Biochemist: Our target, a bacterial antibiotic biosynthesis monooxygenase, has a helical arginine that offers a binder both a charged tip and a long hydrocarbon stem.
The target sequence is MIYGVVSVRVKAGKLREFLELFKSNAITVRQEKGCIQYIPVVDIDVSLPIQALDKNVVTILETWESLAALRDHFATPHMAAYFKKEKDLIEGVSLKMLQEA
The starting design, an 81-residue minibinder, is SEEELREILEYAEENGASDEVLAALEHLAERAEEFEGLDSGEMVLEAVRIIIEYAKENGLDDKTVLQAFGYVRFVVFYRDQ

Folding the sequences together gives this model.
């Protein structure tokens, strides 16, 4: 199992457009072999003392069966099309690729 | 474009990419003619296909392939943001 946590900083005023683009592509991504989870999530303010919040960051939770599945994911035409459209909506991205400890 | 392919290689060298990753990216730059006229999405897709082909021929593991993909996508889509 390979886990991904992707933090996407979205341009001011582009959040709804980004989520529409992401969710449309995610339907196709979830049909990919070895895709277990692919979901955009946003902060929920529950007022915990150490809770960090960022209105303009969308967090992507990903789970893949293997590195091979993740490799194949990045080789799909729909991801190439997605990245081309995404670049005009975001200010930055950071990625953690993780495995169970 | 050929300029972007060279930028990808330069970026990878500056960031300490392994010799195997650099060899795969050099292979892309050697095939720059195949990228003529492609937009950014088409360029990335073609680059990814070439890297997979190179990896099969040279026995690169998936981690190395993903690292090469990362440099391509960062320079093409994210570096100028």
């Amino acid at each position: 199992m390979i886990y991904g946590v992707v933090s996407v900083r979205v341009k001011a005023g582009k959040l709804r457009e980004f989520l529409e683009l992401f969710k449309s592509n995610a339907i196709t991504v979830r049909q990919e072999k070895g895709c277990i989870q692919y979901i955009p999530v946003v902060d929920i303010d529950v007022s915990l003392p150490i809770q960090a919040l960022d209105k303009n960051v969308v967090t992507i939770l990903e789970t893949w069966e293997s590195l091979a599945a993740l490799r194949d994911h990045f080789a799909t035409p729909h991801m190439a099309a997605y990245f081309k459209k995404e670049k005009d909506l975001i200010e930055g991205v950071s990625l953690k690729m993780l495995q169970e400890a | 474009s050929e300029e972007e392919l060279r930028e990808i290689l330069e970026y990878a060298e500056e960031n300490g990419a392994s010799d195997e990753v650099l060899a795969a990216l050099e292979h892309l730059a050697e095939r720059a003619e195949e990228f003529e006229g492609l937009d950014s999405g088409e360029m990335v897709l073609e680059a990814v296909r070439i890297i997979i082909e190179y990896a099969k021929e040279n026995g690169l593991d998936d981690k190395t392939v993903l690292q090469a993909f990362g440099y391509v996508r960062f320079v093409v889509f994210y570096r100028d943001q």
How do they meet?

Structural biologist: Every structure and binding outcome here is computed, and nothing is measured. The binder's fourth helix runs past that arginine, Arg71, and the target's Phe74 and Phe83. Its third helix lies against the target's Ala75 and Pro77. Each step is compared with the best design so far, the incumbent.

Biochemist: Does the first step, D39Q/K63M, improve the predicted affinity?

Structural biologist: No, predicted affinity drops. The binder's loop residue Asp39 forms a salt bridge with the target's Lys84, which neutral glutamine reduces to a hydrogen bond. In helix 4, Met63 rests on the target's Leu67, which lysine only grazes. The lost charge pair may outweigh that gain, but the two mutations aren't separated.

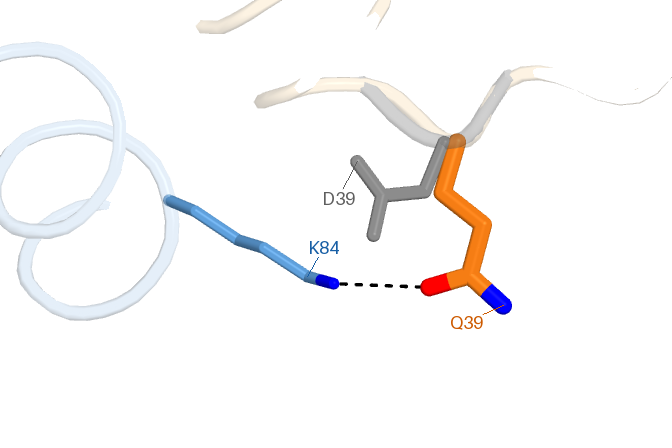
D39Q beside the target's Lys84, with the old side chain gray, the new one orange and target residues blue. In every panel, a dashed line is a polar contact in that particular model; the discussion ignores those that don't recur across predictions.

Biochemist: Is the E33P variant predicted to bind worse than the incumbent?

Structural biologist: No, it comes out about equivalent. Proline can disrupt a helix, but neither residue at this helix 2 position makes steady contact with the target. The starting design stays.

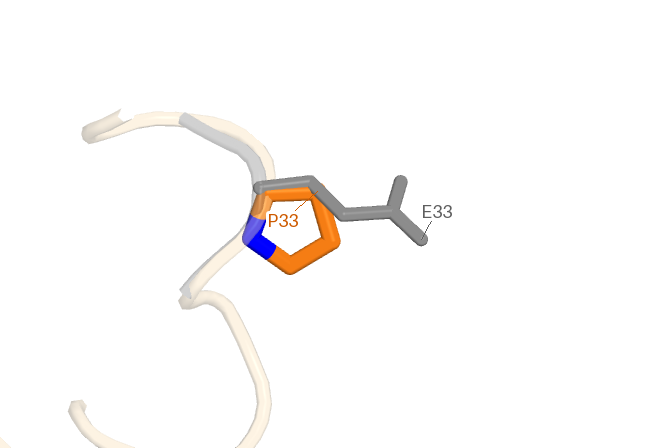
E33P, with no target residue close enough to draw.

Biochemist: Is G41A worth synthesizing if I want tighter binding?

Structural biologist: Likely yes, as it is predicted to bind better. Gly41, in binder helix 3, hardly reaches the target's Ala80 and Lys84, whereas alanine sits against both. The methyl group probably fills a small gap, and alanine also favors a helix more than glycine does. This becomes the incumbent.

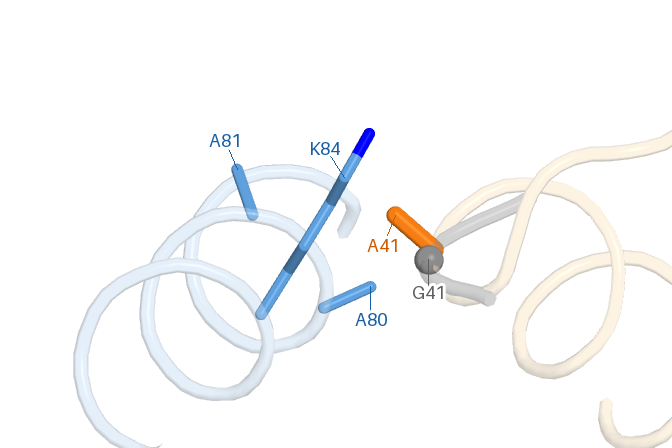
G41A with the target's Ala80, Ala81 and Lys84.

Biochemist: True or false: V48L changes predicted binding very little.

Structural biologist: False; predicted binding deteriorates sharply. Valine and leucine at this helix 3 position both lean on the target's Ala75, so the contacts alone don't explain it. Perhaps the space is too tight for an extra carbon. Val48 stays.

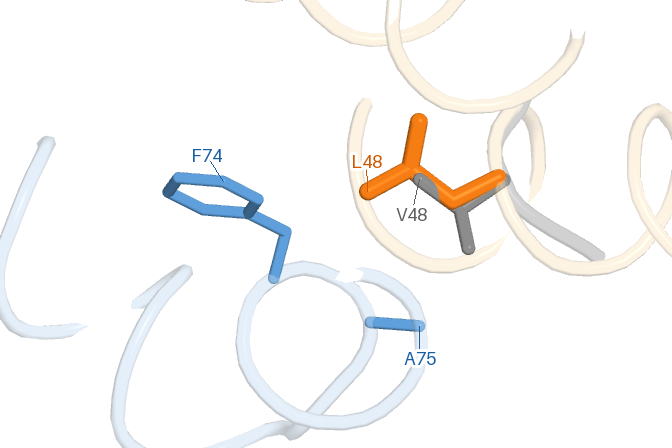
V48L with the target's Phe74 and Ala75.

Biochemist: Suppose someone swaps in F69Q/R73I. Is that an upgrade?

Structural biologist: Yes, a large predicted upgrade, and the new incumbent. Both mutations are in helix 4. Phe69 lies against the target's Arg71 and Phe74, while Gln69 instead hydrogen-bonds to the Arg71 backbone. Ile73 keeps the arginine's contacts with the target's Phe74 and Phe83, offering those rings an uncharged, hydrophobic partner.

Helix 3 gains too: the binder's Leu45 now reaches the target's Ala75 and Thr76, and its Arg49 hydrogen-bonds to the Ala75 backbone. Smaller side chains may let the binder settle closer, though neither mutation can be credited alone.

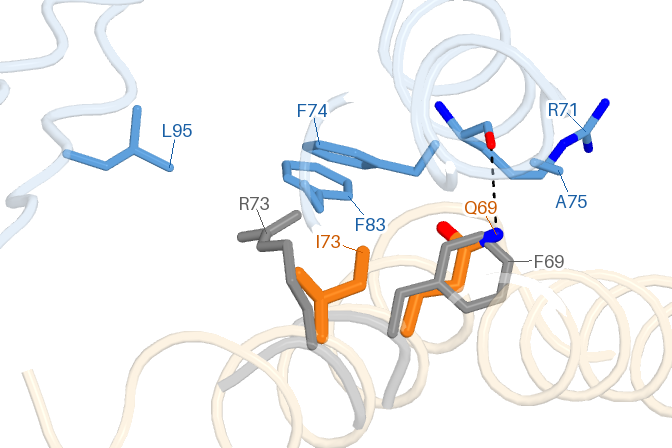
F69Q/R73I with the target's Arg71, Phe74, Ala75, Phe83 and Leu95.

Biochemist: Should I expect V48I to leave binding intact, or change it?

Structural biologist: Expect a change, much for the worse. Isoleucine keeps valine's contact with the target's Ala75 and adds Phe74, but the binder's Arg49 loses its backbone hydrogen bond. Leucine and isoleucine are each one carbon larger than valine, so crowding would account for both results.

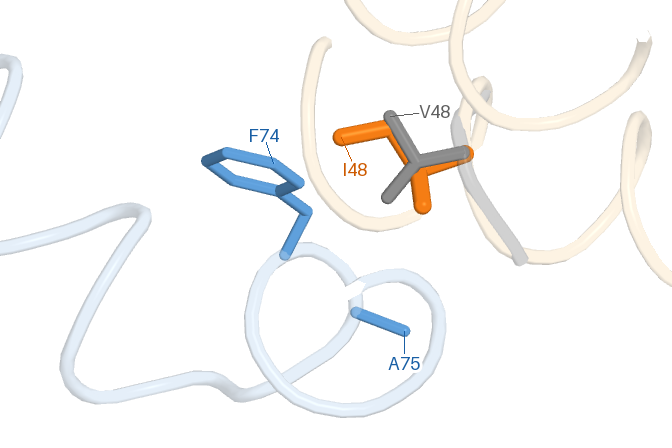
V48I with the target's Phe74 and Ala75.

Biochemist: Does Q67R raise the computed affinity?

Structural biologist: No, computed affinity is steady. Although binder position 67 is in helix 4, neither glutamine nor arginine engages the target consistently, so the added charge apparently has no partner there. Gln67 stays.

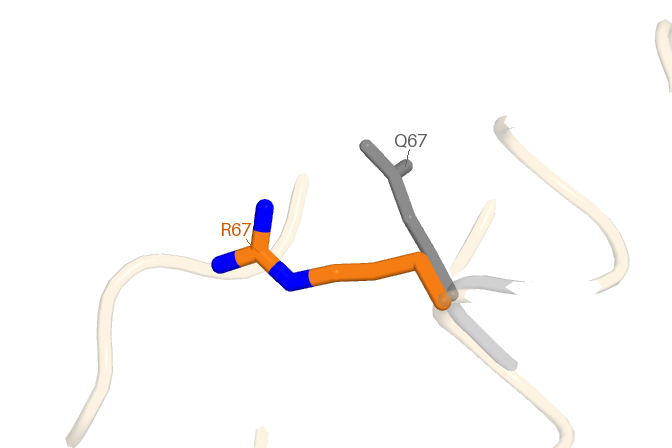
Q67R, with no target residue near enough to show.

Biochemist: Is D39E/I52R a worse binder than the incumbent in the predictions?

Structural biologist: Yes, it is predicted to be worse. Glu39 preserves the salt bridge to the target's Lys84. In helix 3, Ile52 rests on the target's Arg71; Arg52 touches Ala75 and pairs with Asp72, but puts its positive charge close to Arg71. The binder's Leu45 also trades Ala75 and Thr76 for Ala80, and Arg49 loses its hydrogen bond. Repulsion is a plausible cause, although the longer Glu39 could contribute. Neither mutation is kept.

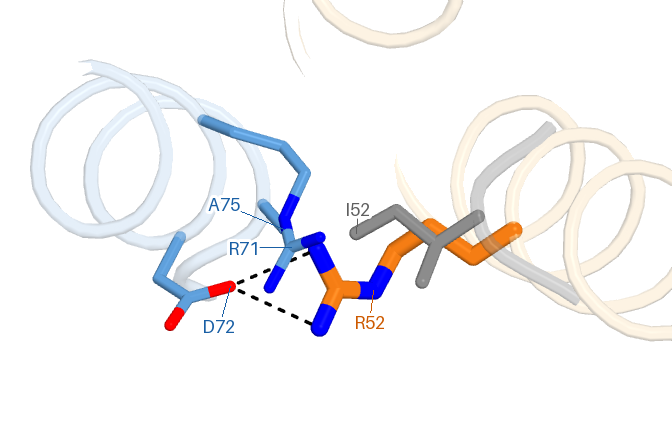
I52R with the target's Arg71, Asp72 and Ala75.

Biochemist: Would K63V be worth making for a tighter binder?

Structural biologist: Probably not; predicted binding looks unchanged. Lysine and valine both just brush the target's Leu67 from helix 4, so removing the charge seems to buy nothing. Lys63 stays.

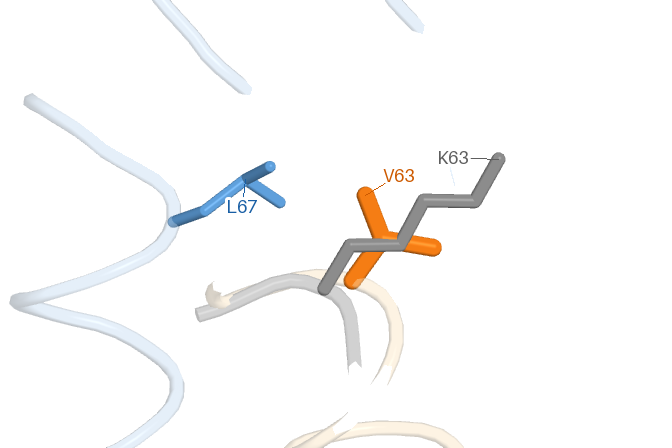
K63V with the target's Leu67.

Biochemist: True or false: V76N makes little difference to modelled binding.

Structural biologist: True, modelled binding is about the same. This helix 4 position only skims the target's Lys87, whether it is hydrophobic or polar. The incumbent keeps Val76.

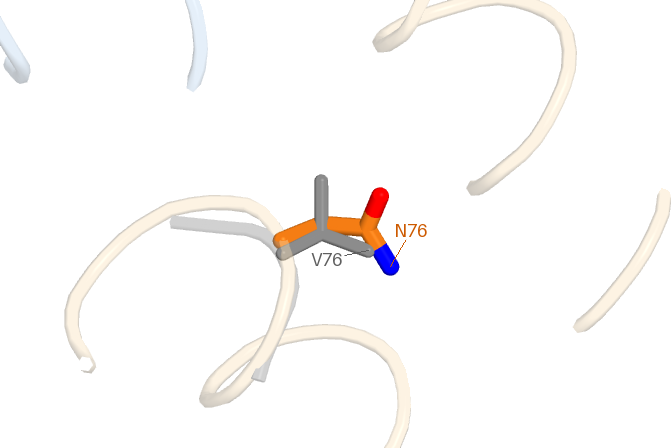
V76N, with no target residue within drawing range.

Biochemist: What if someone puts in L45F/D62W? An upgrade?

Structural biologist: No, a severe predicted downgrade. In the incumbent, Leu45 of helix 3 covers the target's Ala75, Thr76 and Pro77. Asp62 of helix 4 sits against the target's Leu67 and Ala68 and forms a salt bridge with Arg71. The variant can't be placed reliably on the target, so there are no new contacts to read. Two bulky rings and a lost charge could all matter, and both mutations are dropped.

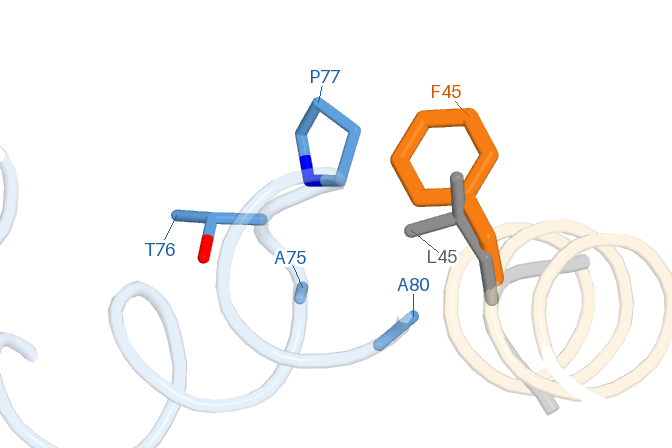
L45F with the target's Ala75, Thr76, Pro77 and Ala80.

Biochemist: Is Q81N expected to preserve binding or alter it?

Structural biologist: It is expected to preserve it. Gln81, the binder's C-terminal loop residue, lightly touches the target's Lys87, Ile90, Glu91 and Gly92. The shorter asparagine does the same except for Gly92, so neither amide seems to contribute much. The incumbent stands.

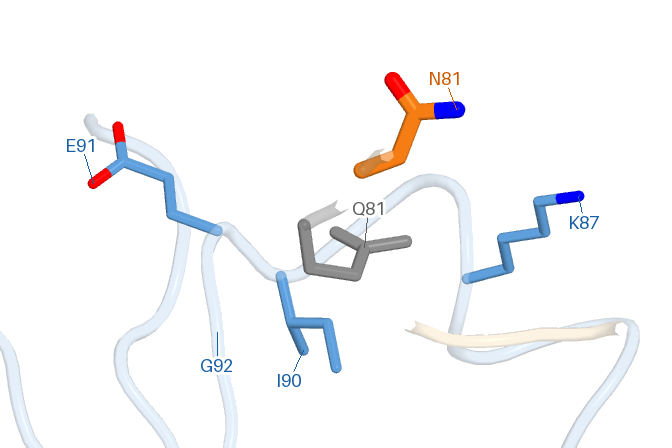
Q81N with the target's Lys87, Ile90, Glu91 and Gly92.

Biochemist: Does predicted affinity improve with V65Y?

Structural biologist: No, predicted affinity falls steeply. Tyrosine, like valine, lies against the target's Arg71 from helix 4, but the contacts of helix 3 change. The binder's Leu45 leaves Ala75 and Thr76 for Ala80, and Arg49 loses its bond to the Ala75 backbone, just as with D39E/I52R. The large ring probably pushes the binder out of position. Val65 stays.

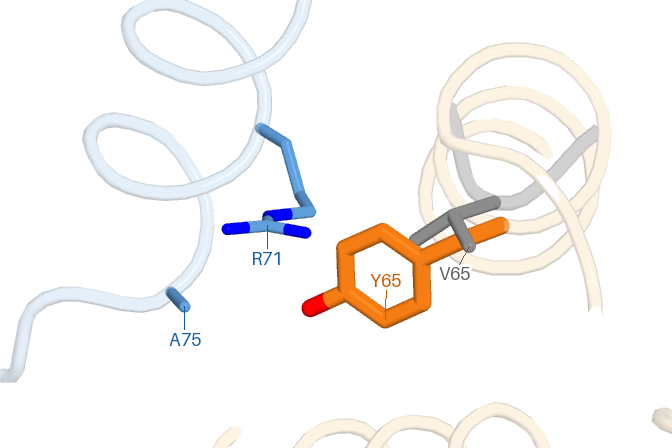
V65Y with the target's Arg71 and Ala75.

Biochemist: Does Q81L bind worse than the incumbent, as modelled?

Structural biologist: No, it is modelled as better. Where the terminal glutamine makes only glancing contacts, leucine settles onto the target's Ile90 and Glu91. Since asparagine makes no difference here, the gain likely comes from covering nonpolar surface, particularly Ile90. This is the new incumbent.

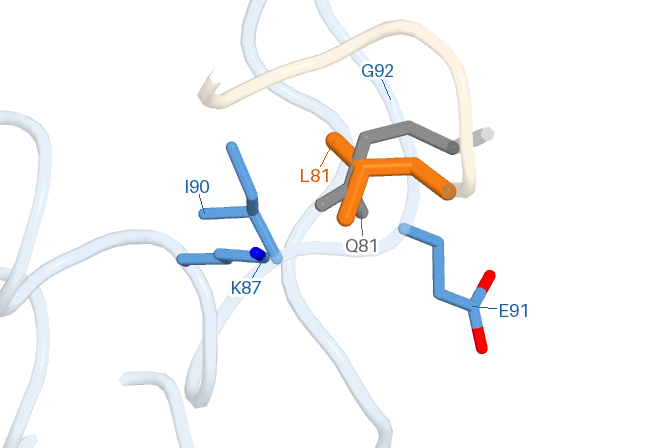
Q81L with the target's Lys87, Ile90, Glu91 and Gly92.

Biochemist: Is N15Q worth synthesizing in pursuit of tighter binding?

Structural biologist: Probably not, since predicted binding hardly moves. The mutation lengthens an amide side chain in helix 1, and neither version has a lasting contact with the target. Asn15 stays.

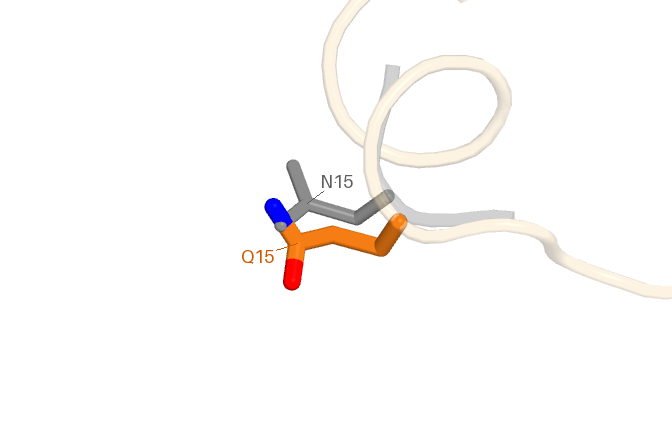
N15Q, with no target residue close enough to appear.

Biochemist: True or false: S40D has little effect on computed binding.

Structural biologist: True, computed binding holds about level. Ser40, in helix 3, grazes the target's Lys84. An aspartate could in principle pair with that lysine, but this one makes no steady contact with the target. Ser40 stays.

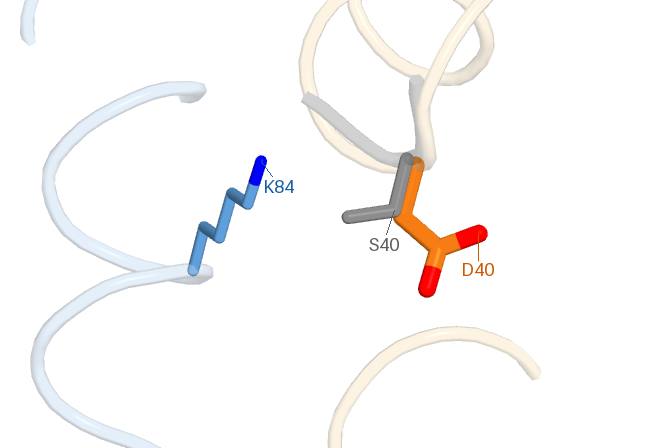
S40D with the target's Lys84.

Biochemist: Say someone substitutes L28V. Does that upgrade binding?

Structural biologist: No, the prediction is more of a wash. Neither leucine nor valine at this helix 2 position engages the target, and the incumbent keeps Leu28.

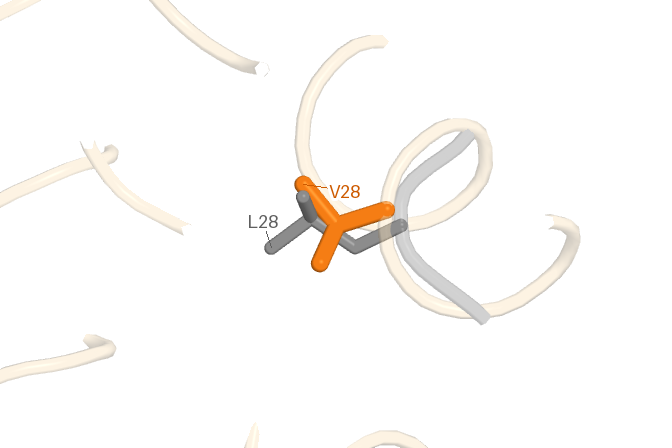
L28V, with no target residue near enough to draw.

Biochemist: Should I expect binding to hold or change with L66M?

Structural biologist: Expect it to change for the worse. Leu66, in helix 4, nestles among the target's Leu67, Leu70, Arg71 and Phe74. Methionine keeps the first three but loses Phe74, suggesting that branched leucine fills this hydrophobic patch better than a flexible, unbranched chain. Leu66 stays.

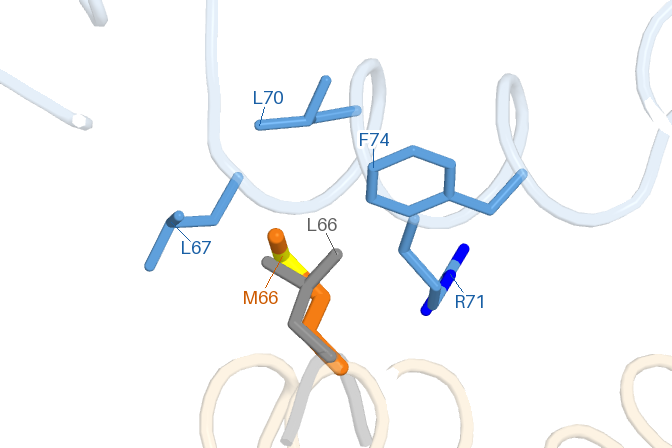
L66M with the target's Leu67, Leu70, Arg71 and Phe74.

Biochemist: Which design comes out best overall?

Structural biologist: The one carrying G41A/F69Q/R73I/Q81L. It is predicted to bind far better than the start, with a confidently modelled interface.
Its sequence is SEEELREILEYAEENGASDEVLAALEHLAERAEEFEGLDSAEMVLEAVRIIIEYAKENGLDDKTVLQAQGYVIFVVFYRDL

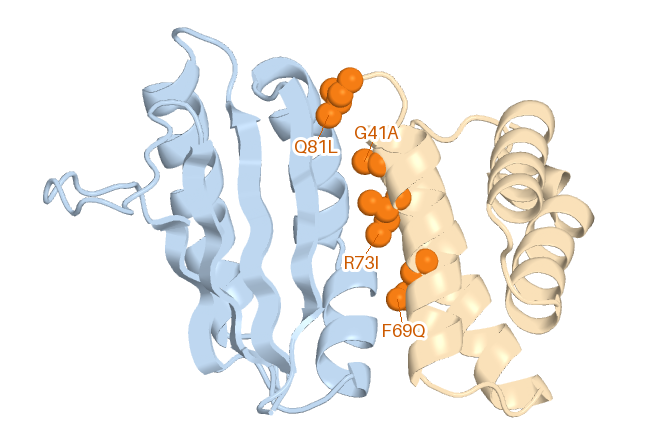
The whole final complex, target pale blue and binder pale orange, with side chains that differ from the start as orange spheres.

Biochemist: So what does this target want from a binder?

Structural biologist: The predictions favor closely fitted hydrophobic side chains with a few well-placed polar ones. On binder helix 4, that means compact Val65 against the target's Arg71, Leu66 reaching Phe74, and Gln69 with Ile73, supported only as a pair, to bond to the Arg71 backbone and cover Phe74 and Phe83. Further along, the binder's Phe77 lies on the target's Phe83 and Lys84, and Tyr78 hydrogen-bonds to Glu86 while touching Phe83, Ile90 and Val93, though neither is varied. Hydrophobic Leu81 extends the interface over the target's Ile90.

On helix 3, the favored design has small Ala41 against the target's Ala80 and Lys84, Leu45 and Val48 around Ala75, Arg49 bonding to the Ala75 backbone, and uncharged Ile52 beside Arg71. The binder's acidic Asp39 and Asp62 pair with the target's Lys84 and Arg71, respectively.

The predictions argue against extra bulk at binder positions 48 and 65, and against methionine at 66. Less certainly, because the mutations come in pairs, they disfavor removing either acid, putting an aromatic ring at 45, or placing a positive charge beside the target's Arg71. Mutations at the fringe or away from the target change predicted binding little unless, like Ala41 and Leu81, they turn a glancing touch into a close fit.